The target is an adenylate cyclase from Actinoplanes, or possibly one domain of it: MQRIEVTEDGFTLTVVEEARYSVFGNEVYPRRTSVTEQPWDDIYRIRLTKVDWWPEEPPRICLEVDLTYGEYFEVTEDAEGFGEAVAEICRQVGVPVPDWTAVPDGGLEIL

The starting binder is an antibody Fv: VH: QVQLQQSGAELMKPGASVKISCKATGYTSKISFFEWVKQRPGHGLEWIGEILPLNGVTHYNEKFKGKATFTADKSSNTAYMQLSSLTSEDSAVYYCARKEPGYDTIEYYWGQGTSVTVSS VL: DIKMTQSPSSMYASLGERVTITCKASQDISSWLNWFQQKPGKSPKTLIYRASNLADGVPSRFSGSGSGQDYSLTISSLEYEDMGIYYCLQSYKRPYTFGSGTKLEIK

Structure prediction before any mutation:
Amino acid sequence: MQRIEVTEDGFTLTVVEEARYSVFGNEVYPRRTSVTEQPWDDIYRIRLTKVDWWPEEPPRICLEVDLTYGEYFEVTEDAEGFGEAVAEICRQVGVPVPDWTAVPDGGLEIL
Amino acid sequence: QVQLQQSGAELMKPGASVKISCKATGYTSKISFFEWVKQRPGHGLEWIGEILPLNGVTHYNEKFKGKATFTADKSSNTAYMQLSSLTSEDSAVYYCARKEPGYDTIEYYWGQGTSVTVSS
Amino acid sequence: DIKMTQSPSSMYASLGERVTITCKASQDISSWLNWFQQKPGKSPKTLIYRASNLADGVPSRFSGSGSGQDYSLTISSLEYEDMGIYYCLQSYKRPYTFGSGTKLEIK
Repeated sequence: MQRIEVTEDGFTLTVVEEARYSVFGNEVYPRRTSVTEQPWDDIYRIRLTKVDWWPEEPPRICLEVDLTYGEYFEVTEDAEGFGEAVAEICRQVGVPVPDWTAVPDGGLEIL
Repeated sequence: QVQLQQSGAELMKPGASVKISCKATGYTSKISFFEWVKQRPGHGLEWIGEILPLNGVTHYNEKFKGKATFTADKSSNTAYMQLSSLTSEDSAVYYCARKEPGYDTIEYYWGQGTSVTVSS
Repeated sequence: DIKMTQSPSSMYASLGERVTITCKASQDISSWLNWFQQKPGKSPKTLIYRASNLADGVPSRFSGSGSGQDYSLTISSLEYEDMGIYYCLQSYKRPYTFGSGTKLEIK
């Protein structure tokens, strides 16, 4: 499970991996929570991108966040709060919320 | 809420450069832009471009690339526009503005304007 | 670039008259249109944002309407203080573009 939350200072990405158990009830992999806080200061571009992994499945929308040092994050539309996060970023920048179904191949620039 | 204070009028000679400042006070969103607008006497308004003071991201109207250069100081929430190689066509009032988010819309707040006069 | 066609370029109107100014965009701008009033020697003042929202402190005789490509500013009953130049601005797509302006005078 992934969750994204936008604040005045940036965004927070929370990743929760659920515990897994063997067929005999032994814990094989513990529940793990990791939190990434990404300030606006290090971000130079934010785009909506569209990826088409499989020809028989609808394309998936990703929020691509480029960092000033060449690193980047991709947050998929499956993340909790994805739509609200995109809307809040657009509100803070002062641009319209884009039509997700019309995202071009080169992506749609928000920031 | 937000108030924008621009630097004073400038009288310049052709070929010189000028730098105009715009300081924001009051609440501003961290990822909203300073906008720059040109108004010549008897002409309308033209968008020059914008700068994000947080990290220096800029967008220029293609018409003004090479004429205008934006910088900003995050700590003082101040934007700067430099105009180079001045000609009489650069004589204008220059405004800064900010698009600040409201409930579900964006409202513009304007500086008082800076008059630049280029005399030959 | 999105072209904003504003009309009329100038007009005379009587006190109490209903006044309408229009802007047509060269493409759909999804109601990301602003209206400004500028009086001589002053900076622009926001009247309407996002096509129909009245800015703080603007008299209720001002209203905005429209969608898609076609937008209007209406003054329901003209007052002497409404003289000035009116501009529309699309803030949908960079570069942002203004209409050419409408000079409103009282006869």

Binder residues carry H: or L: for the heavy or light chain, while target residues have no prefix. Numbering runs sequentially along each chain. All structures and outcomes here are model predictions, and experiments might show different effects on binding.

The site includes Glu8 and Asp9 in a loop, the region from Trp40 to Tyr44, Leu111 in a strand, and a helix that runs through Arg91, Gln92 and Val93 into the Gly94–Val95–Pro96 loop. CDR-H1 lies against Trp40, Gln92, Val93 and Leu111, with CDR-H2 beside it at Trp40 to Tyr44. CDR-H3 and the light chain meet the helix end and its loop. H:Lys30 and H:Lys74 form salt bridges with Asp9 and Asp41, respectively.

Each mutant is built on and compared with the template, the best design so far.

## Mutant 1

H:Val57Asp makes little difference to the calculation. The CDR-H2 valine rests against Tyr44, whereas aspartate puts a negative charge near the similarly charged Glu109. H:Asn55 picks up contact with Tyr44, perhaps offsetting that cost, and H:Pro101 loses contact with Arg91. The starting design remains the template.

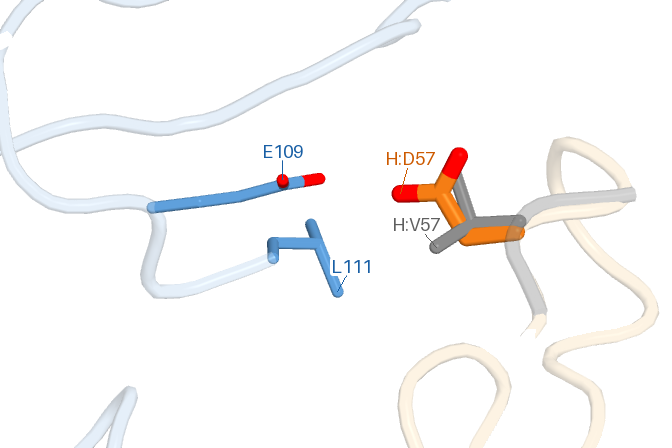
H:Val57Asp near Glu109 and Leu111, with the old binder overlaid on the new pose and the old side chain gray, the new one orange and target residues blue. Throughout, dashed lines are the polar contacts of just the one model drawn; the discussion ignores those that don't recur across predictions.

## Mutant 2

H:Phe33Ile is disfavored by the calculation. The CDR-H1 phenylalanine covers Val93 and Leu111, and with isoleucine the complex cannot be modelled reliably. Both side chains are hydrophobic, so the ring's reach and flat shape probably matter.

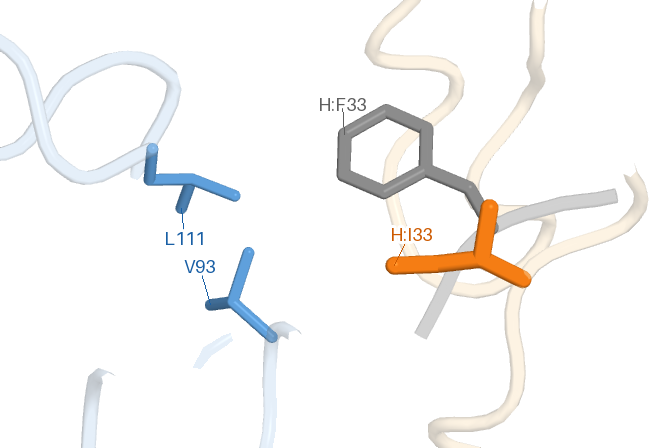
H:Phe33Ile beside Val93 and Leu111, with the mutant overlaid on the template's pose.

## Mutant 3

With L:Arg94Phe, the calculation disfavors the mutant. This CDR-L3 arginine only grazes Val95. A ring might seem a better neighbor for valine, yet the mutant's placement becomes uncertain. So slight an original contact does not explain the loss.

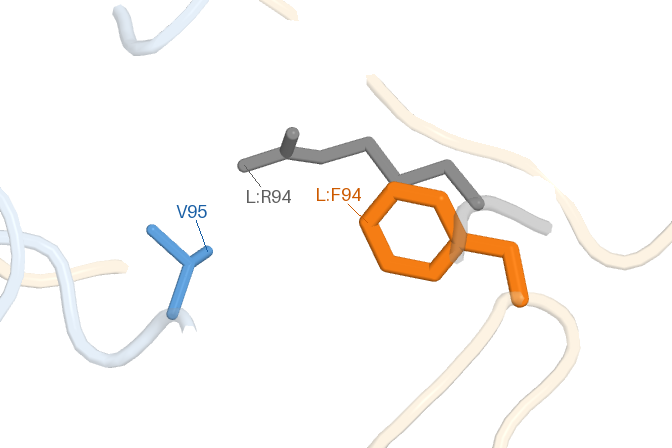
L:Arg94Phe next to Val95.

## Mutant 4

H:Phe33Glu + H:Gly102His is disfavored, and no dependable binding arrangement emerges. Glutamate substitutes a charge for the ring covering Val93 and Leu111, while histidine adds bulk where the CDR-H3 glycine brushes Arg91. A charge on a nonpolar patch is a plausible cost, though the two effects cannot be separated.

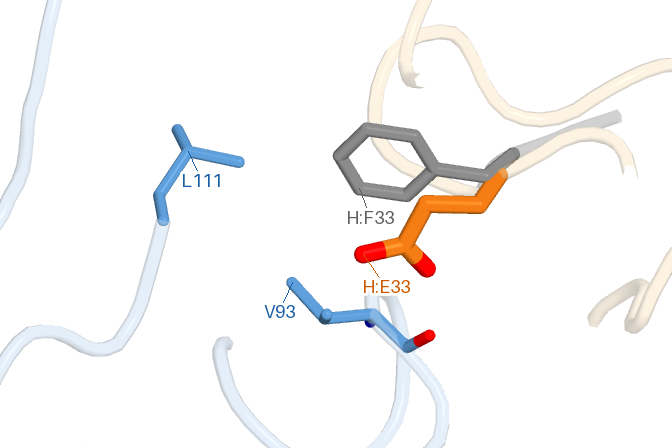
H:Phe33Glu with Val93 and Leu111.

## Mutant 5

H:Ser29Leu + H:Gly102Ala is strongly favored by the calculation. In CDR-H1, serine's hydrogen bond to the Gln92 backbone gives way to leucine lying against Glu8 and Gln92. Both have polar tips, but their carbon stems can support a hydrophobic neighbor.

At H:102, glycine's faint contact with Arg91 disappears, and H:Pro101 also loses that partner. Leucine offers the more visible explanation, but alanine could help by restricting the loop's flexibility. Both mutations enter the template.

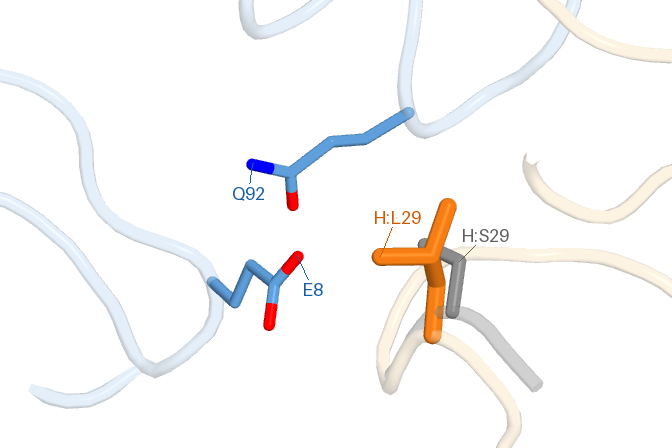
H:Ser29Leu with Glu8 and Gln92.

## Mutant 6

The next mutation, H:Ser32Asp, is disfavored. Serine skims Gln92, and aspartate finds no lasting partner. Nearby, H:Leu29 loses its contacts with Glu8 and Gln92, and H:Tyr27 loses a hydrogen bond that it makes to Glu8 in the template.

CDR-H2 gains ground: H:Asn55 bonds to the Trp40 backbone and touches Asp41, and H:Val57 meets Tyr44. These gains apparently fail to repay the disturbance to CDR-H1.

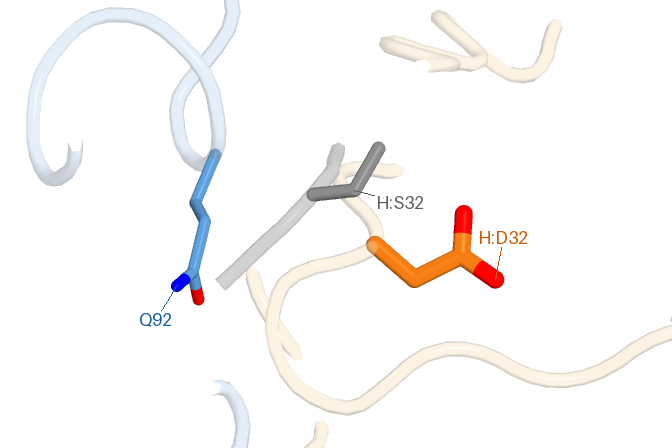
H:Ser32Asp near Gln92.

## Mutant 7

L:Tyr92Trp is essentially neutral. Either CDR-L3 ring lies against Pro96, a common pairing of an aromatic face with proline. The larger ring finds no additional partner, and the template keeps tyrosine.

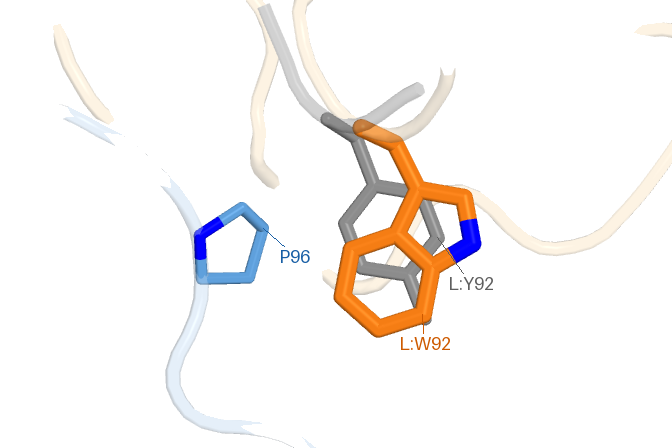
L:Tyr92Trp against Pro96.

## Mutant 8

For H:Ile31Tyr, the verdict is strongly unfavorable. The CDR-H1 isoleucine nestles among Trp40, Gln92 and Val93, and with tyrosine the model finds no convincing fit. A long, rigid ring with a polar tip is probably too much for this space.

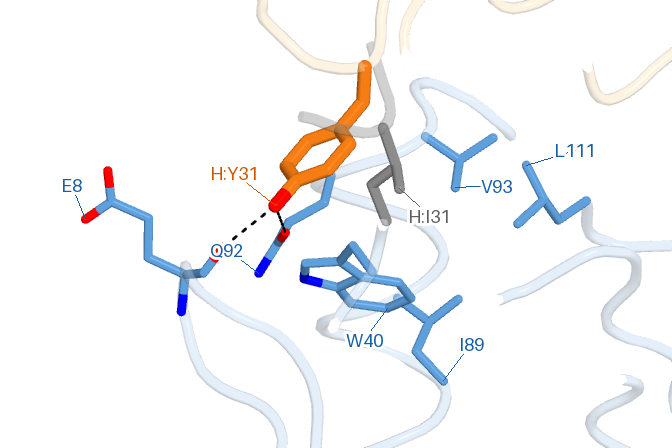
H:Ile31Tyr among Glu8, Trp40, Ile89, Gln92, Val93 and Leu111.

## Mutant 9

H:Ile31Arg + L:Tyr92Phe is also strongly disfavored, leaving the complex poorly defined. Arginine brings length and charge to the largely nonpolar space by Trp40 and Val93, while phenylalanine retains a ring at the position facing Pro96. Since L:92 tolerates tryptophan, arginine is the likelier cause, although neither mutation is tested alone.

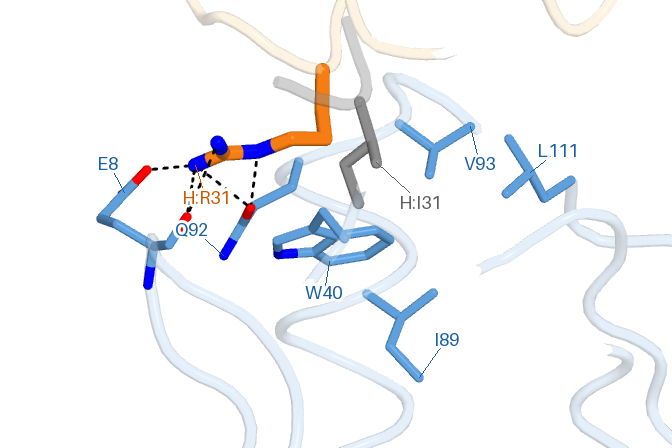
H:Ile31Arg among Glu8, Trp40, Ile89, Gln92, Val93 and Leu111.

## Mutant 10

The pair H:Lys99Arg + L:Trp32Thr is heavily disfavored. In the template, the CDR-H3 lysine hydrogen-bonds to the Gly94 backbone, and the CDR-L1 tryptophan spans Gly94, Val95 and Pro96. The mutant has no trustworthy placement. Threonine is too small to cover the same surface and arginine changes the hydrogen-bond geometry, so either could weaken the predicted hold on this loop.

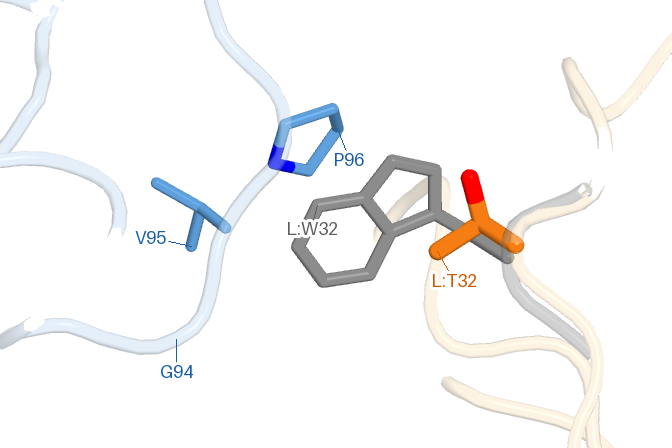
L:Trp32Thr by Gly94, Val95 and Pro96, with the mutant overlaid on the template's pose.

## Mutant 11

L:Tyr96Met is strongly disfavored by the calculation. This CDR-L3 tyrosine has only glancing contact with Gly94 and Val95, and methionine keeps none consistently. Meanwhile, contact with Leu111 passes from H:Phe33 to H:Ile31. These small shifts hardly explain so large a penalty, so the ring may help support the neighboring binder loops.

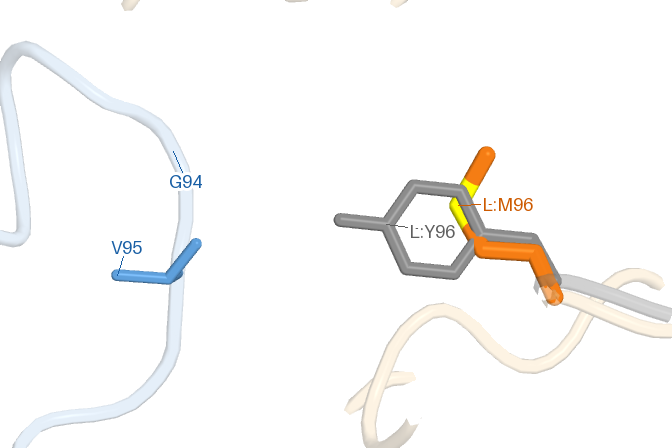
L:Tyr96Met near Gly94 and Val95.

## Mutant 12

Combining H:Ser32Ala + H:Lys99Pro gives a strongly disfavored mutant whose position on the target is unresolved. Alanine removes a hydroxyl at the edge of Gln92. Proline cannot reproduce lysine's hydrogen bond to Gly94 and may also distort the base of CDR-H3. Both mutants replacing H:Lys99 fare badly, but each carries a second mutation.

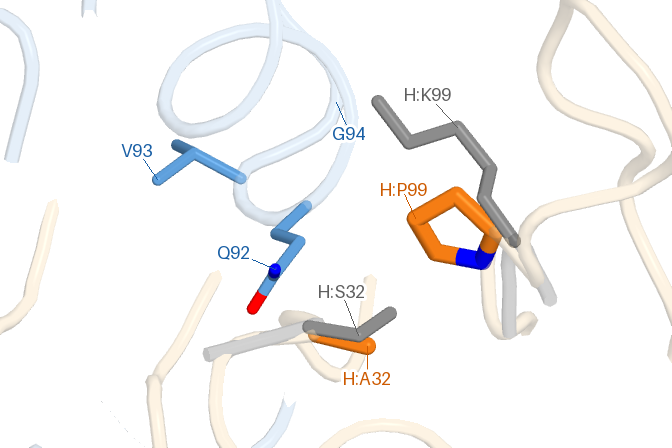
H:Lys99Pro and H:Ser32Ala near Gln92, Val93 and Gly94.

## Mutant 13

H:Leu29Trp + H:Leu54Met is disfavored by the calculation. Tryptophan still meets Glu8 and Gln92, and methionine preserves the CDR-H2 leucine's contacts with Trp40 and Asp41. With the partners unchanged, the contacts give no clear reason. The added bulk at H:29 or flexibility at H:54 may fit less well.

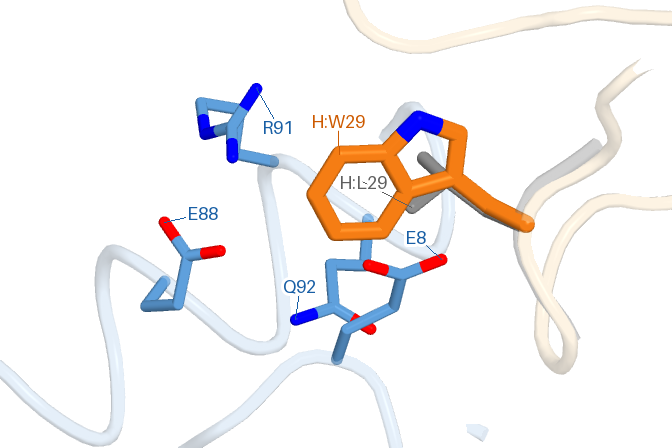
H:Leu29Trp among Glu8, Glu88, Arg91 and Gln92.

## Mutant 14

The calculation favors H:Ile31Leu. Leucine contacts Trp40, Gln92 and Val93, just as isoleucine does. The two have equal size and differ in where they branch, so a better match of shape is the likely gain. Together with the tyrosine and arginine results, this suggests a snug space for a medium-sized aliphatic group. The mutant becomes the template.

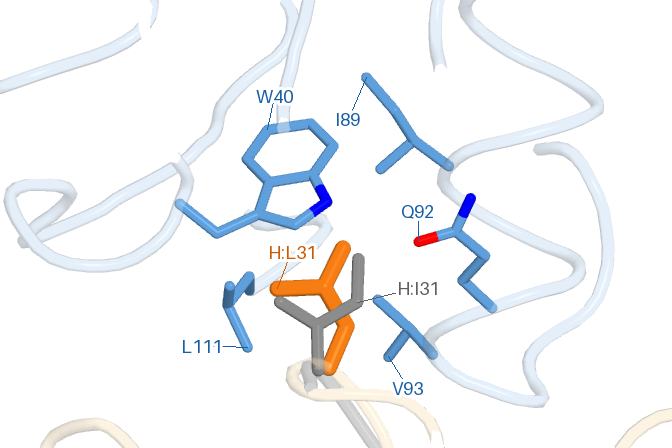
H:Ile31Leu among Trp40, Ile89, Gln92, Val93 and Leu111.

## Mutant 15

H:Asn55Gly + L:Arg94Lys comes out disfavored. In the current template, the CDR-H2 asparagine hydrogen-bonds to the Tyr44 backbone, whereas glycine merely brushes Ile43. Lysine keeps arginine's charge but loses its light contact with Val95. The missing hydrogen bond is a reasonable suspect, though the earlier loss with phenylalanine suggests that L:94 could contribute too.

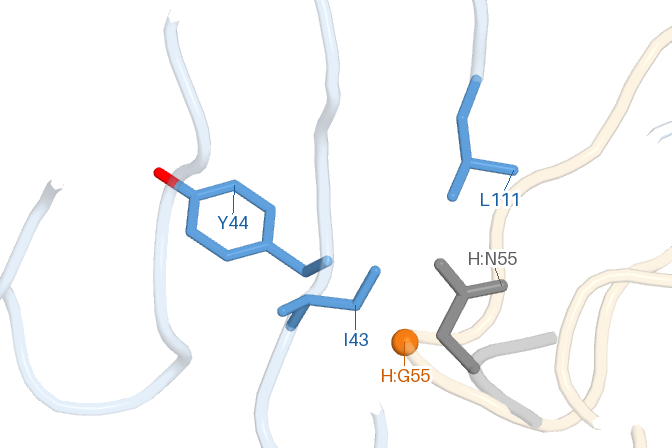
H:Asn55Gly near Ile43, Tyr44 and Leu111.

## Mutant 16

H:Ile106Thr leaves the predicted binding about the same. The CDR-H3 isoleucine sits against Arg91 and Gly94, which the smaller, more polar threonine only just reaches. Close contact here therefore seems dispensable. The template is unchanged.

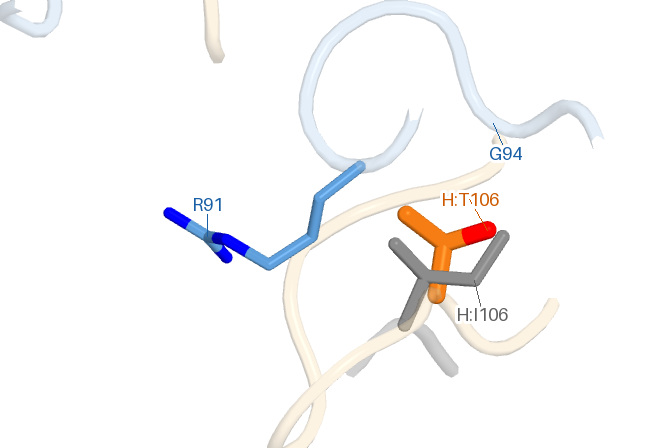
H:Ile106Thr by Arg91 and Gly94.

## Mutant 17

H:Pro53Ala + H:Ile106Val is favored by the calculation. Neither proline nor alanine at H:53 in CDR-H2 makes lasting contact with the target, and valine, like threonine, loosens the contact with Arg91 and Gly94.

The gains appear elsewhere: H:Lys99 now also rests against Gly94, and the H:Tyr103 backbone hydrogen-bonds to Arg91. A smaller H:106 may let CDR-H3 settle, though shrinking it to threonine brings no benefit, and removing proline may relax CDR-H2. Neither mutation can be credited alone, and both are kept.

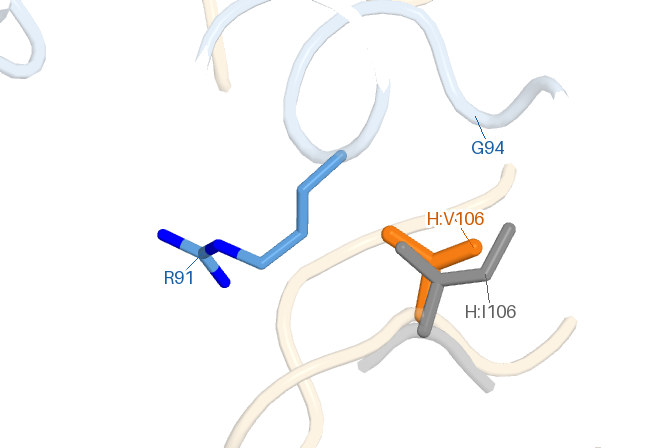
H:Ile106Val by Arg91 and Gly94.

## The resulting design

The best design overall carries H:Ser29Leu + H:Ile31Leu + H:Pro53Ala + H:Gly102Ala + H:Ile106Val, with the light chain unchanged. It is strongly favored over the start, and its interface is predicted with confidence.

Its sequence is: VH: QVQLQQSGAELMKPGASVKISCKATGYTLKLSFFEWVKQRPGHGLEWIGEILALNGVTHYNEKFKGKATFTADKSSNTAYMQLSSLTSEDSAVYYCARKEPAYDTVEYYWGQGTSVTVSS VL: DIKMTQSPSSMYASLGERVTITCKASQDISSWLNWFQQKPGKSPKTLIYRASNLADGVPSRFSGSGSGQDYSLTISSLEYEDMGIYYCLQSYKRPYTFGSGTKLEIK

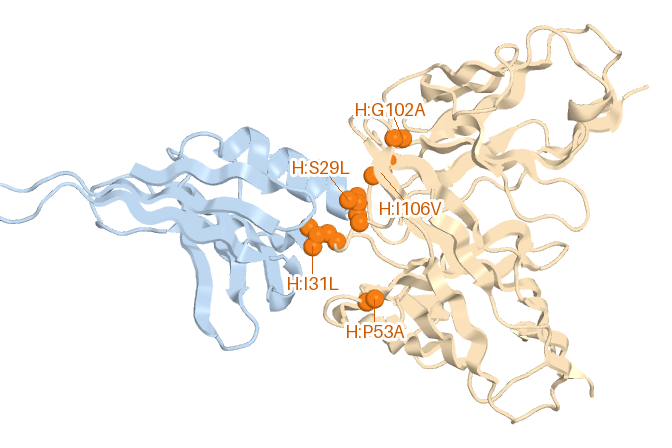
The final complex, with the target pale blue, the binder pale orange and side chains that differ from the start shown as orange spheres.

## What this target wants from a binder

The predictions favor a closely fitted hydrophobic CDR-H1. Leucine suits H:31, among Trp40, Gln92 and Val93, and phenylalanine suits H:33, over Val93 and Leu111. Leucine at H:29, against Glu8 and Gln92, is part of the largest gain. H:Leu52 and H:Leu54 extend the nonpolar surface to Leu111 and Trp40. On the light chain, aromatic rings cover the Gly94–Pro96 loop: tryptophan at L:32, and tyrosine or tryptophan at L:92.

Polar contacts surround this core in the final model. H:Lys30 pairs with Asp9 and Asp41, and H:Tyr27 bonds to Glu8. H:Asn55, H:Lys74 and H:Lys99 bond to the backbones of Tyr44, Asp41 and Gly94, respectively, and the H:Tyr103 backbone bonds to Arg91. H:57 and H:106 tolerate the changes tried.

The calculations argue against a bulky or charged residue at H:31, loss of the ring at H:33 and aspartate at H:32. They also favor keeping L:Arg94 and L:Tyr96 despite their slight contacts. Replacing H:Asn55, H:Lys99 or L:Trp32 looks risky, though that evidence comes only from paired mutations.